# Residue swaps in a nanobody against a NUMOD4 domain-containing protein

The target was a NUMOD4 domain-containing protein from Bacillota.

Target sequence: MIEIWRNIKDYEGLYQVSNCGRVKRLSNNRQMKEKILRSVKHGRGYLKIGLHKNGSQKDYFIHRLVAQAFIINPINLPEVNHRDENKHNNNISNLEWCSSKYNANYGTRNERCHLYKDKNIILASY

Starting nanobody (numbered sequentially along the chain): QVQLQESGGGLVQAGGSLRLSCAASGNIPLSLNAGWYRQAPGKEREFVAAIMLFGRTIYADSVKGRFTISRDNAKNTVYLQMNSLKPEDTAVYYCASGGLEYWGQGTQVTVSS

Co-folded model of the target and the binder:
């Protein structure tokens, strides 16, 4: 997949995000060169980044920046799921808008809960 | 420079069918996702249908069962097959991609009773 860069909402002219999960600061005519920014790991394993505008900084989850720039969300689903369960893989092919319930129950969590319930049922029927 | 081009609109009788096309040029891959929106005079633009990266489709309730979105990735083109058309489907139809930053010029659909 060819890397494509799109403006980050509210940061047009300042920052862009790619379909591969990278964030860059755009150049200006005076002091700043274009630079690919380094992400920081959040405590729950997501990658985040700080964006500066008007003298202040706000932190953003990269997976949300990618999904907001590249993935239609016509019914305004609240969360973004990592399809391979790797929170560092922010390629667009790995991301989907989803409900809070779906995201909380996705992947091996549901499978582990199913196995635990099956084990408990067996023990109770004894 | 036009990067999304809708076509296939026109005048059709109620109960009839139309097929809309949207071709993209430049750096707008409809294979990532694409959608159709519509706007009737005096109304806000509303969602019609979308097709996602892996082919999952989403429809507005008002068009479910009547409209079908499809895509040809080789041609970078998305389609909207509209069947059983009603006068309330009269609108300008817009193709869109991504975070809605990329819009076409629209194609008029008019459904007469």
């Amino acid at each position: 997949m060819i890397e494509i860069w799109r403006n980050i909402k509210d940061y047009e002219g300042l920052y862009q995000v790619s379909n591969c999960g990278r964030v860059k600061r755009l150049s200006n005519n005076r002091q700043m060169k274009e630079k690919i920014l380094r992400s920081v790991k959040h405590g729950r394993g997501y990658l985040k980044i700080g964006l500066h505008k008007n003298g202040s900084q706000k932190d953003y989850f990269i997976h949300r920046l990618v999904a907001q720039a590249f993935i239609i969300n016509p019914i305004n689903l609240p969360e973004v799921n990592h399809r391979d369960e790797n929170k560092h893989n922010n390629n667009i092919s790995n991301l989907e808008w989803c409900s809070s319930k779906y995201n909380a129950n996705y992947g091996t969590r549901n499978e582990r809960c199913h196995l635990y319930k099956d084990k408990n049922i067996i023990l109770a029927s004894y | 420079q036009v990067q999304l081009q809708e076509s296939g609109g026109g005048l059709v009788q109620a109960g009839g069918s139309l097929r809309l096309s949207c071709a993209a040029s430049g750096n707008i891959p409809l294979s990532l996702n694409a959608g159709w929106y519509r706007q009737a005079p005096g109304k806000e633009r509303e969602f019609v249908a979308a097709i996602m990266l892996f082919g999952r489709t989403i429809y507005a309730d008002s068009v479910k069962g009547r409209f079908t979105i499809s895509r040809d990735n080789a041609k970078n083109t998305v389609y909207l097959q509209m069947n059983s058309l009603k006068p309330e489907d009269t609108a300008v139809y817009y193709c869109a991609s991504g975070g809605l930053e990329y819009w076409g010029q629209g194609t008029q659909v008019t459904v007469s009773s």

All structures and outcomes here were computed predictions, and no affinity was measured.

Step 1. The first swap put phenylalanine in place of Gly99, a CDR3 residue whose backbone hydrogen-bonded to that of target Ala69. Predicted affinity decreased sharply, so the starting design remained the incumbent, the best design so far. The variant could not be placed reliably on the target. Such a close backbone approach probably left no room for a ring, or required a conformation that glycine adopts most easily.

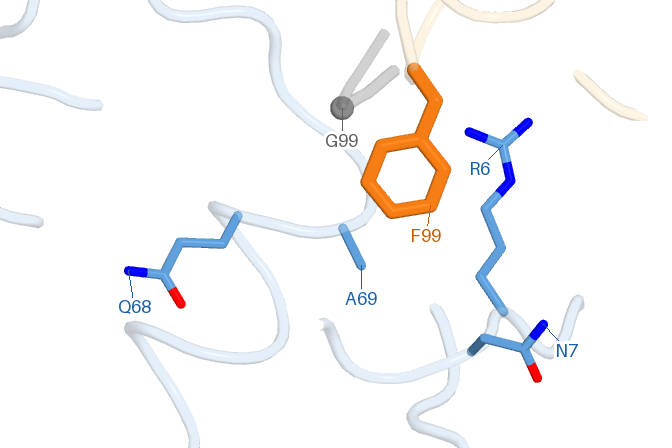
Phenylalanine in place of Gly99 near target Gln68 and Ala69, with the old side chain gray, the new one orange and target residues blue. Only one of the repeated predictions is pictured each time, with dashes for its possible hydrogen bonds; the discussion ignores those that don't recur across predictions.

Step 2. Methionine was tried in place of Leu53, which rested against target Ser93 from CDR2. Predicted affinity was essentially unchanged, and the swap was not kept. Met53 made the same contact, although binder Leu32 lost touch with target Met1. The site appeared to accept either of these similarly sized nonpolar side chains.

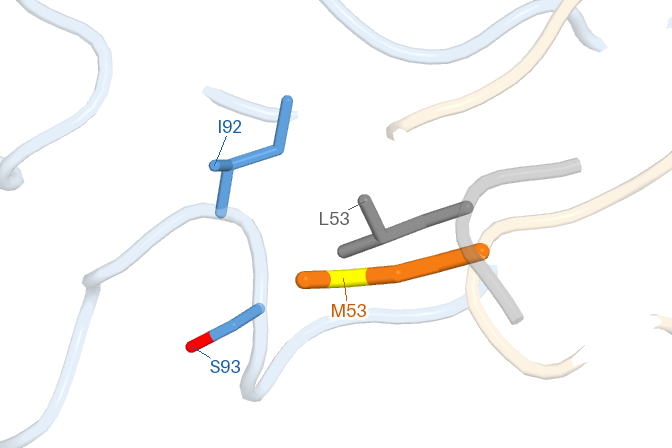
Methionine in place of Leu53, with target Ile92 and Ser93.

Step 3. CDR3 received phenylalanine in place of Gly98 and arginine in place of Gly99. Gly98 had grazed target Arg6 and the stretch from Ala69 to Ile72, while Gly99 bonded to the Ala69 backbone. The variant was a far poorer predicted binder and had no dependable pose. Crowding was again plausible, though neither swap could be blamed alone.

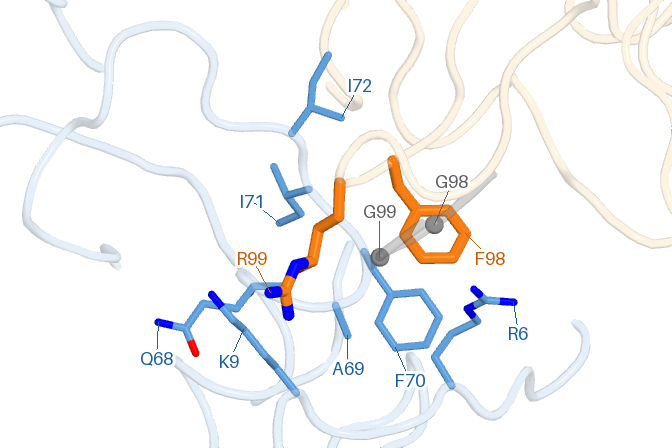
Phenylalanine and arginine in place of Gly98 and Gly99, with target Arg6 and Gln68 to Ile72.

Step 4. This step combined glycine in place of Leu32 in CDR1 with serine in place of Ala50 in CDR2. Leu32 had packed against target Met1 and Ile92, and Ala50 had brushed Ile72. The pair underperformed heavily in silico, and no clear binding arrangement emerged. Both swaps reduced nonpolar surface, which may have been needed to cover these hydrophobic target residues.

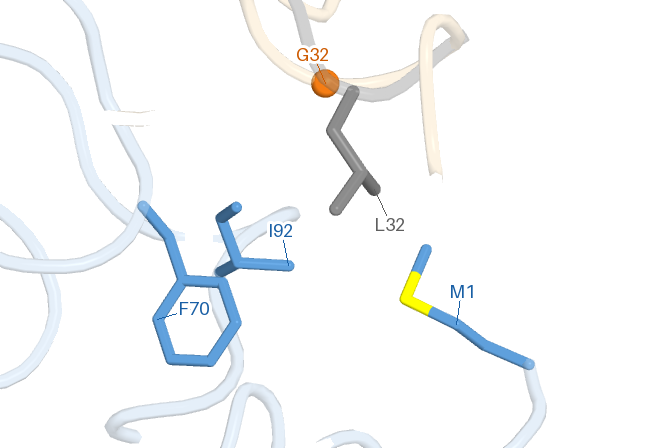
Glycine in place of Leu32, overlaid on the earlier pose, with target Met1, Phe70 and Ile92.

Step 5. Glutamine went in place of Asn33 in CDR1, and alanine in place of Ser97 in CDR3. Asn33 had hydrogen-bonded to the target backbone at Phe70 and Ile72 and lain against Ile71 and Ile72, whereas Ser97 only skimmed Arg6. The variant performed about as well in silico and was not adopted. Gln33 kept both bonds, and Ala97 made no steady contact. The pose shifted, bringing binder Arg56 to the target Trp97 backbone, Ile58 to target Ile75 and Glu101 into a salt bridge with target Arg6. Contacts lost by binder Pro29, Leu32 and Gly99 seemingly offset these gains.

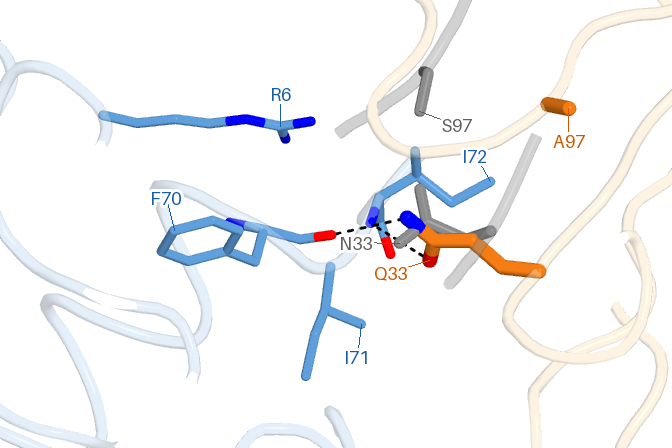
Glutamine in place of Asn33 and alanine in place of Ser97, with target Arg6 and Phe70 to Ile72.

Step 6. Tyrosine was introduced in place of Glu101, a CDR3 residue in marginal contact with target Asn7. The design was predicted to bind more weakly. Tyr101 lay against target Asn7 and Lys9, and binder Ile28 reached target Arg6, but binder Phe54 left target Ser93. That loss, or the removal of a negative charge near basic target residues, may have outweighed the added packing in this background.

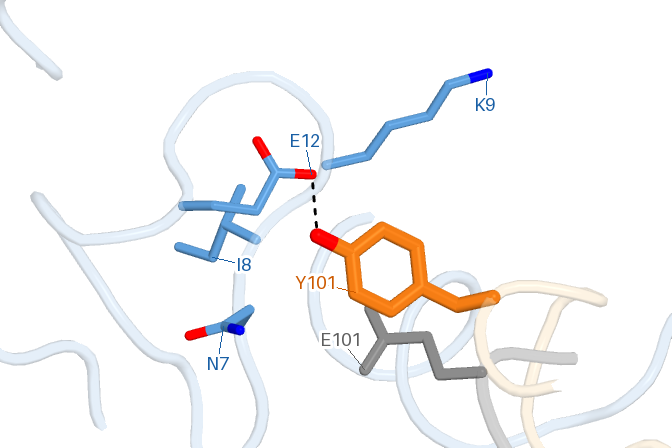
Tyrosine in place of Glu101, with target Asn7, Lys9 and Glu12.

Step 7. The swaps were lysine in place of Asn27 in CDR1 and methionine in place of Phe54 in CDR2. Asn27 had lightly touched target Ile4 and Arg6, and Phe54 had leaned on Ser93. Predicted affinity decreased. Neither new residue held a steady contact. Lost ring packing and a positive charge introduced near target Arg6 were both possible causes.

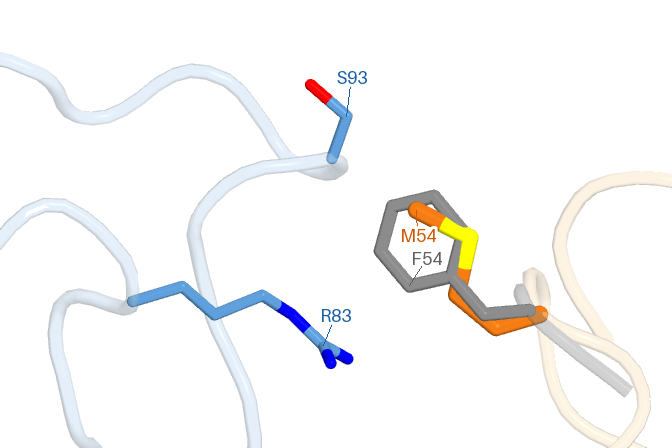
Methionine in place of Phe54, with target Arg83 and Ser93.

Step 8. Glycine in place of Asn33 was paired with tyrosine in place of Gly98. Asn33 had bonded to the backbone of target Phe70 and Ile72, a stretch that Gly98 also skirted. The result was a much poorer predicted binder, with no trustworthy pose. Removing a hydrogen-bonding side chain, adding bulk beside the same segment, or both could have disrupted the fit.

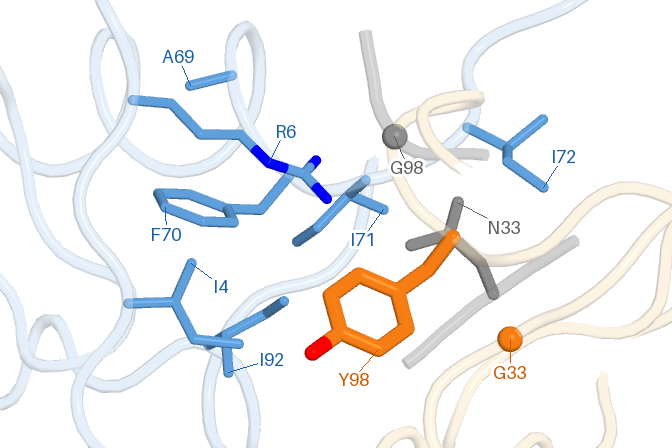
Glycine in place of Asn33 and tyrosine in place of Gly98, with target Arg6 and Ala69 to Ile72.

Step 9. CDR2 took phenylalanine in place of Leu53 and arginine in place of Phe54, both of which had contacted target Ser93. The variant underperformed the incumbent in silico. Phe53 touched target Ser93 and Met1, while binder Leu32 lost its own contact with Met1. Arg54 hydrogen-bonded to the Ser93 backbone but lay against target Arg83. With no salt bridge to compensate, the adjacent positive charges may have been costly.

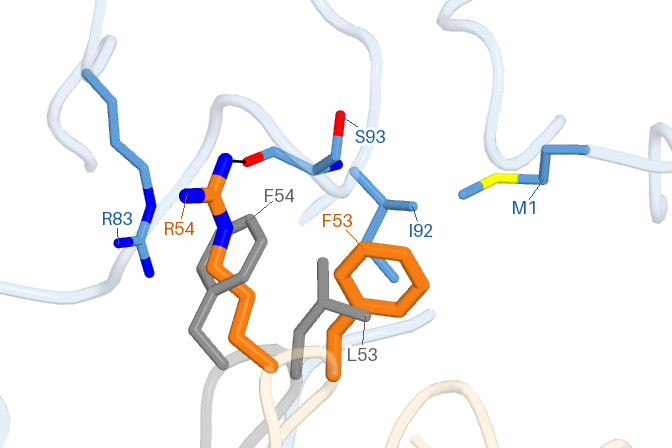
Phenylalanine in place of Leu53 and arginine in place of Phe54, with target Met1, Arg83 and Ser93.

Step 10. Arginine in place of Glu101 reversed the charge of a residue that had just reached target Asn7. Predicted affinity decreased steeply, and the complex could not be modelled with confidence. Repulsion from target Arg6 and Lys9 was a likely reason, consistent with the smaller penalty for neutral tyrosine in step 6.

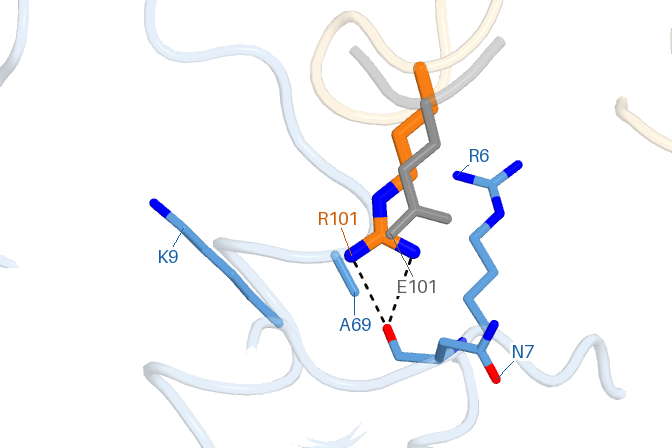
Arginine in place of Glu101, with target Arg6, Asn7 and Lys9.

Step 11. Tyrosine was put in place of both Met52 and Phe54 in CDR2. Met52 had grazed target Ile71 and Ile72, and Phe54 had rested on Ser93. Predicted affinity stayed about level, leaving the incumbent in place. Tyr52 packed against both isoleucines and bonded to the Ile72 backbone, while Tyr54 contacted target Arg83 and Ser93 and bonded to the latter's backbone. Binder Ile58 also settled on target Pro74. The contacts did not explain the lack of improvement.

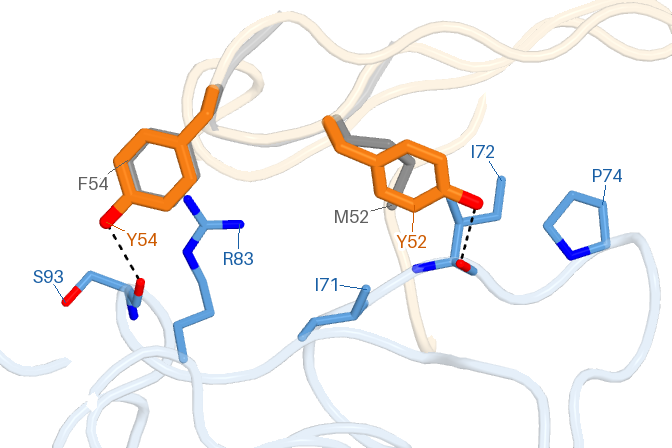
Tyrosines in place of Met52 and Phe54, with target Ile71, Ile72, Arg83 and Ser93.

Step 12. This step placed lysine in place of Asn33, the partner of the target Phe70 and Ile72 backbone, and methionine in place of Tyr102, which lay against target Arg6 from CDR3. The variant was predicted to bind far more weakly, and its position on the target was uncertain. Lysine may have suited the hydrophobic surroundings poorly, and methionine lacked the flat ring that packs well against arginine.

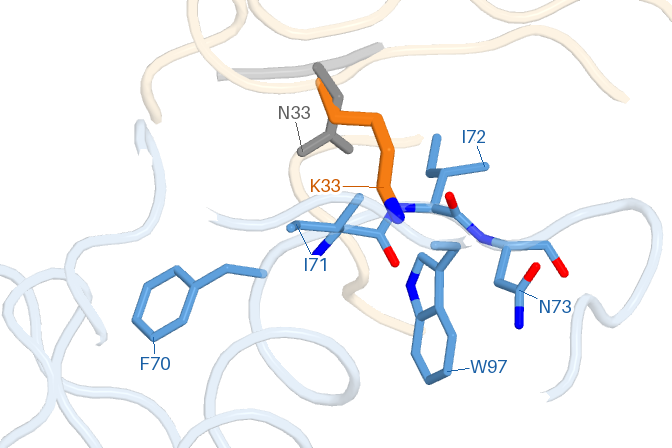
Lysine in place of Asn33, overlaid on the earlier pose, with target Phe70 to Asn73 and Trp97.

Step 13. Serine went in place of Asn33, and leucine in place of Ile58 in CDR2. Asn33 had bonded to target Phe70 and Ile72, while Ile58 scarcely reached Pro74. The variant was a better predicted binder and became the incumbent. Ser33 kept the bond to the Ile72 backbone, Leu58 packed against Pro74, and binder Leu32 gained contact with target Phe70. A smaller polar residue may have let CDR1 settle closer, and leucine's branching may have suited the proline, but the effects were not separated.

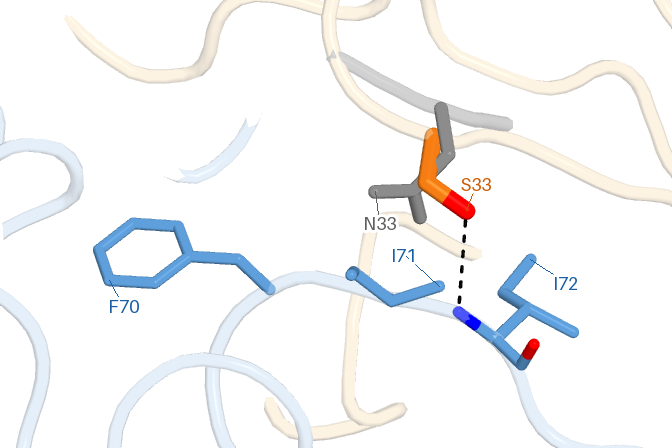
Serine in place of Asn33, with the earlier binder overlaid on the variant's pose beside target Phe70 to Ile72.

Step 14. CDR3 received methionine in place of Gly98 and glycine in place of Leu100. In the new incumbent, Gly98 shared a backbone hydrogen bond with target Ile72, which Leu100 touched lightly. Predicted affinity decreased. Met98 kept the bond and packed against target Arg6 and Phe70, but binder Leu32 lost Phe70 and Gly100 had no stable contact. Methionine may have displaced existing packing, or the new glycine may have loosened the loop.

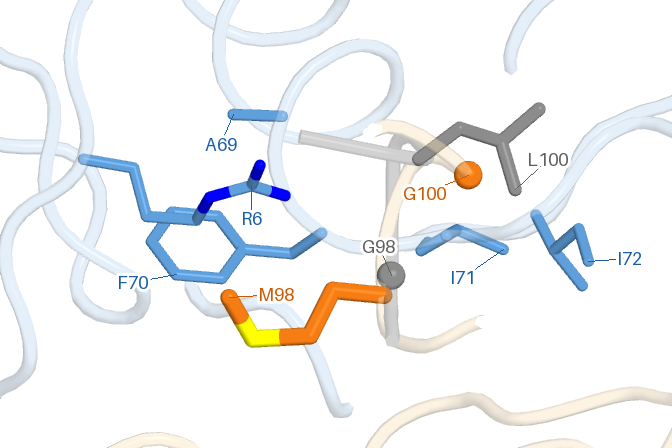
Methionine in place of Gly98 and glycine in place of Leu100, with target Arg6, Phe70 and Ile72.

Step 15. Phenylalanine in place of Met52 was combined with arginine in place of Phe54. Met52 had only brushed target Ile71 and Ile72, and Phe54 had lain on Ser93. The pair outperformed the incumbent in silico and was carried forward. Phe52 packed against target Ile71, Ile72 and Tyr126, and binder Leu100 closed in on Ile72. Arg54 again bonded to the Ser93 backbone beside target Arg83, but now also formed a salt bridge with target Glu96. That bridge and the aromatic packing, both absent in step 9, could each have contributed.

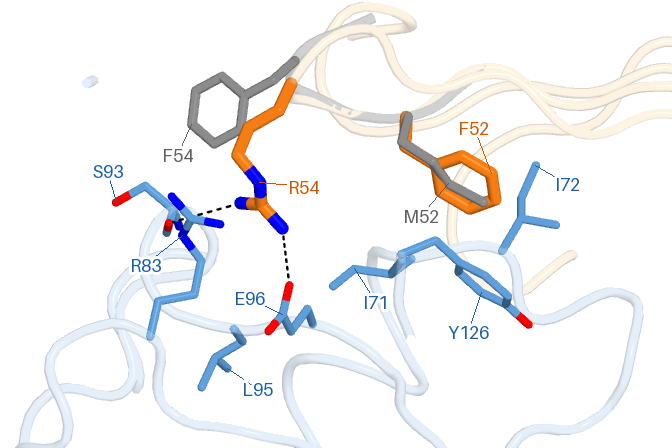
Phenylalanine in place of Met52 and arginine in place of Phe54, with the earlier binder overlaid, near target Ile71, Ile72, Arg83, Glu96 and Tyr126.

Step 16. The swaps were methionine in place of Phe52 and threonine in place of Glu101. Phe52 had covered target Ile71, Ile72 and Tyr126, and Glu101 by now hydrogen-bonded to Asn7. This design was a poorer predicted binder. Met52 merely grazed Ile72, and Thr101 found no lasting partner. Target Ile72 gained binder Ala50 but lost its bond to Gly98 and its packing with Leu100. The result suggested that the ring mattered, without excluding a cost from threonine.

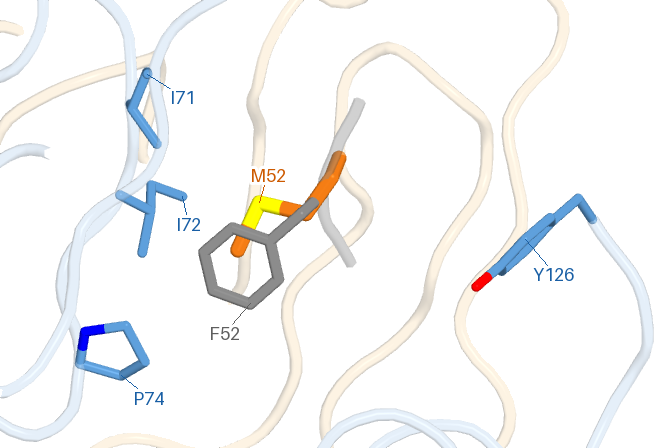
Methionine in place of Phe52, with target Ile71, Ile72 and Tyr126.

Step 17. Tyrosine was tried again in place of Glu101, this time removing a hydrogen bond to target Asn7. Predicted affinity hardly moved, and glutamate was retained. Tyr101 lay against target Lys9 and bonded to its backbone, while binder Gly98 and Leu100 lost their contacts with target Ile72. The new bond, not seen in step 6, may have helped balance the losses.

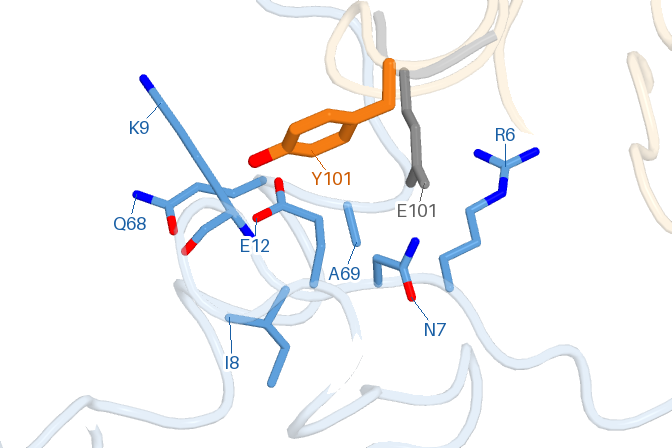
Tyrosine in place of Glu101, with target Arg6 to Lys9 and Glu12.

Step 18. Serine was introduced in place of Pro29, which packed against target Ile4 from CDR1. The variant was predicted to bind more weakly. Ser29 only skimmed target Ile4 and Arg6, and binder Phe52 lost contact with target Tyr126. Proline probably supplied both a nonpolar surface and a restraint on loop shape.

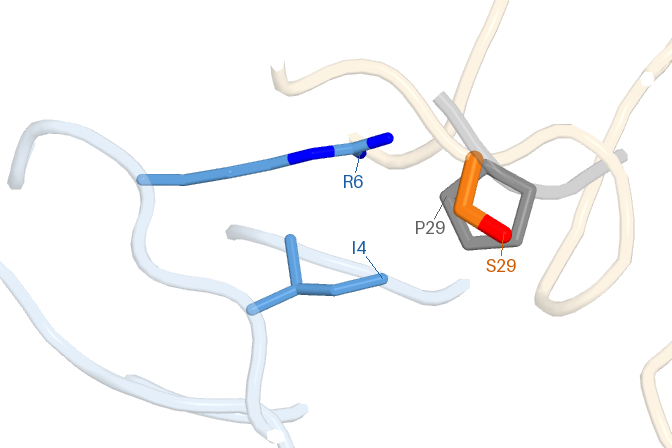
Serine in place of Pro29, with target Ile4 and Arg6.

Step 19. Aspartate went in place of Leu100, the CDR3 residue resting on target Ile72. Predicted affinity increased, and the swap was kept. Asp100 packed against target Lys9 and formed a salt bridge with it. Binder Leu58 gained packing with target Leu123, as did Glu101 with target Asn7. Charge pairing and these additions apparently outweighed the loss of the leucine contact and of the Gly98 backbone bond to Ile72.

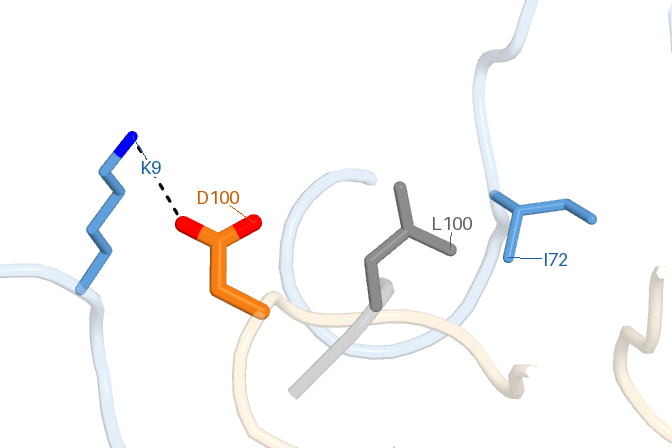
Aspartate in place of Leu100, with target Lys9 and Ile72.

The design from step 19 was the best overall. It carried Ser33, Phe52, Arg54, Leu58 and Asp100, had a confidently modelled interface, and was predicted to bind far more tightly than the starting nanobody.

Final sequence: QVQLQESGGGLVQAGGSLRLSCAASGNIPLSLSAGWYRQAPGKEREFVAAIFLRGRTLYADSVKGRFTISRDNAKNTVYLQMNSLKPEDTAVYYCASGGDEYWGQGTQVTVSS

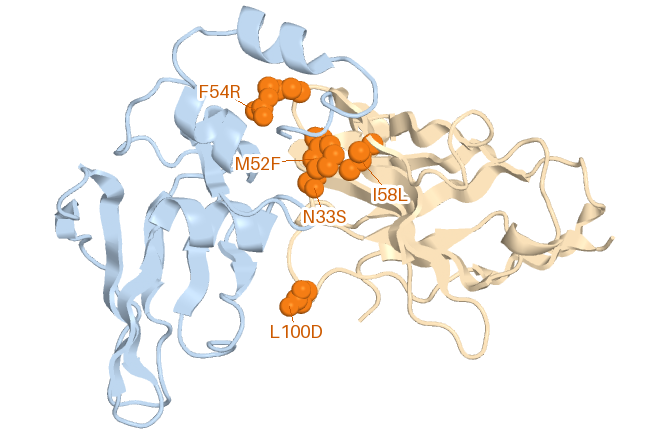
The final complex, with the target pale blue, the binder pale orange and side chains that differ from the start as orange spheres.

The predictions favored a binder that met the target segment from Gln68 to Pro74 with hydrogen bonds to its backbone and nonpolar packing around it. Binder Gly99 and a small polar residue at position 33 supplied the bonds, while Leu32, Phe47, an aromatic ring at 52 and Leu58 supplied the packing. Farther out, Pro29 covered target Ile4, Tyr102 lay against target Arg6, and either leucine or methionine served at position 53. Charged residues were favored where they found partners: Asp100 with target Lys9, Glu101 with target Asn7, and Arg54, introduced alongside Phe52, with target Glu96.

Single swaps argued against a bulky ring at binder position 99, a positive charge at 101 and serine at 29. Bulk at 98, glycine at 32, and glycine or lysine at 33 were also disfavored in the predictions, although that evidence came only from paired swaps.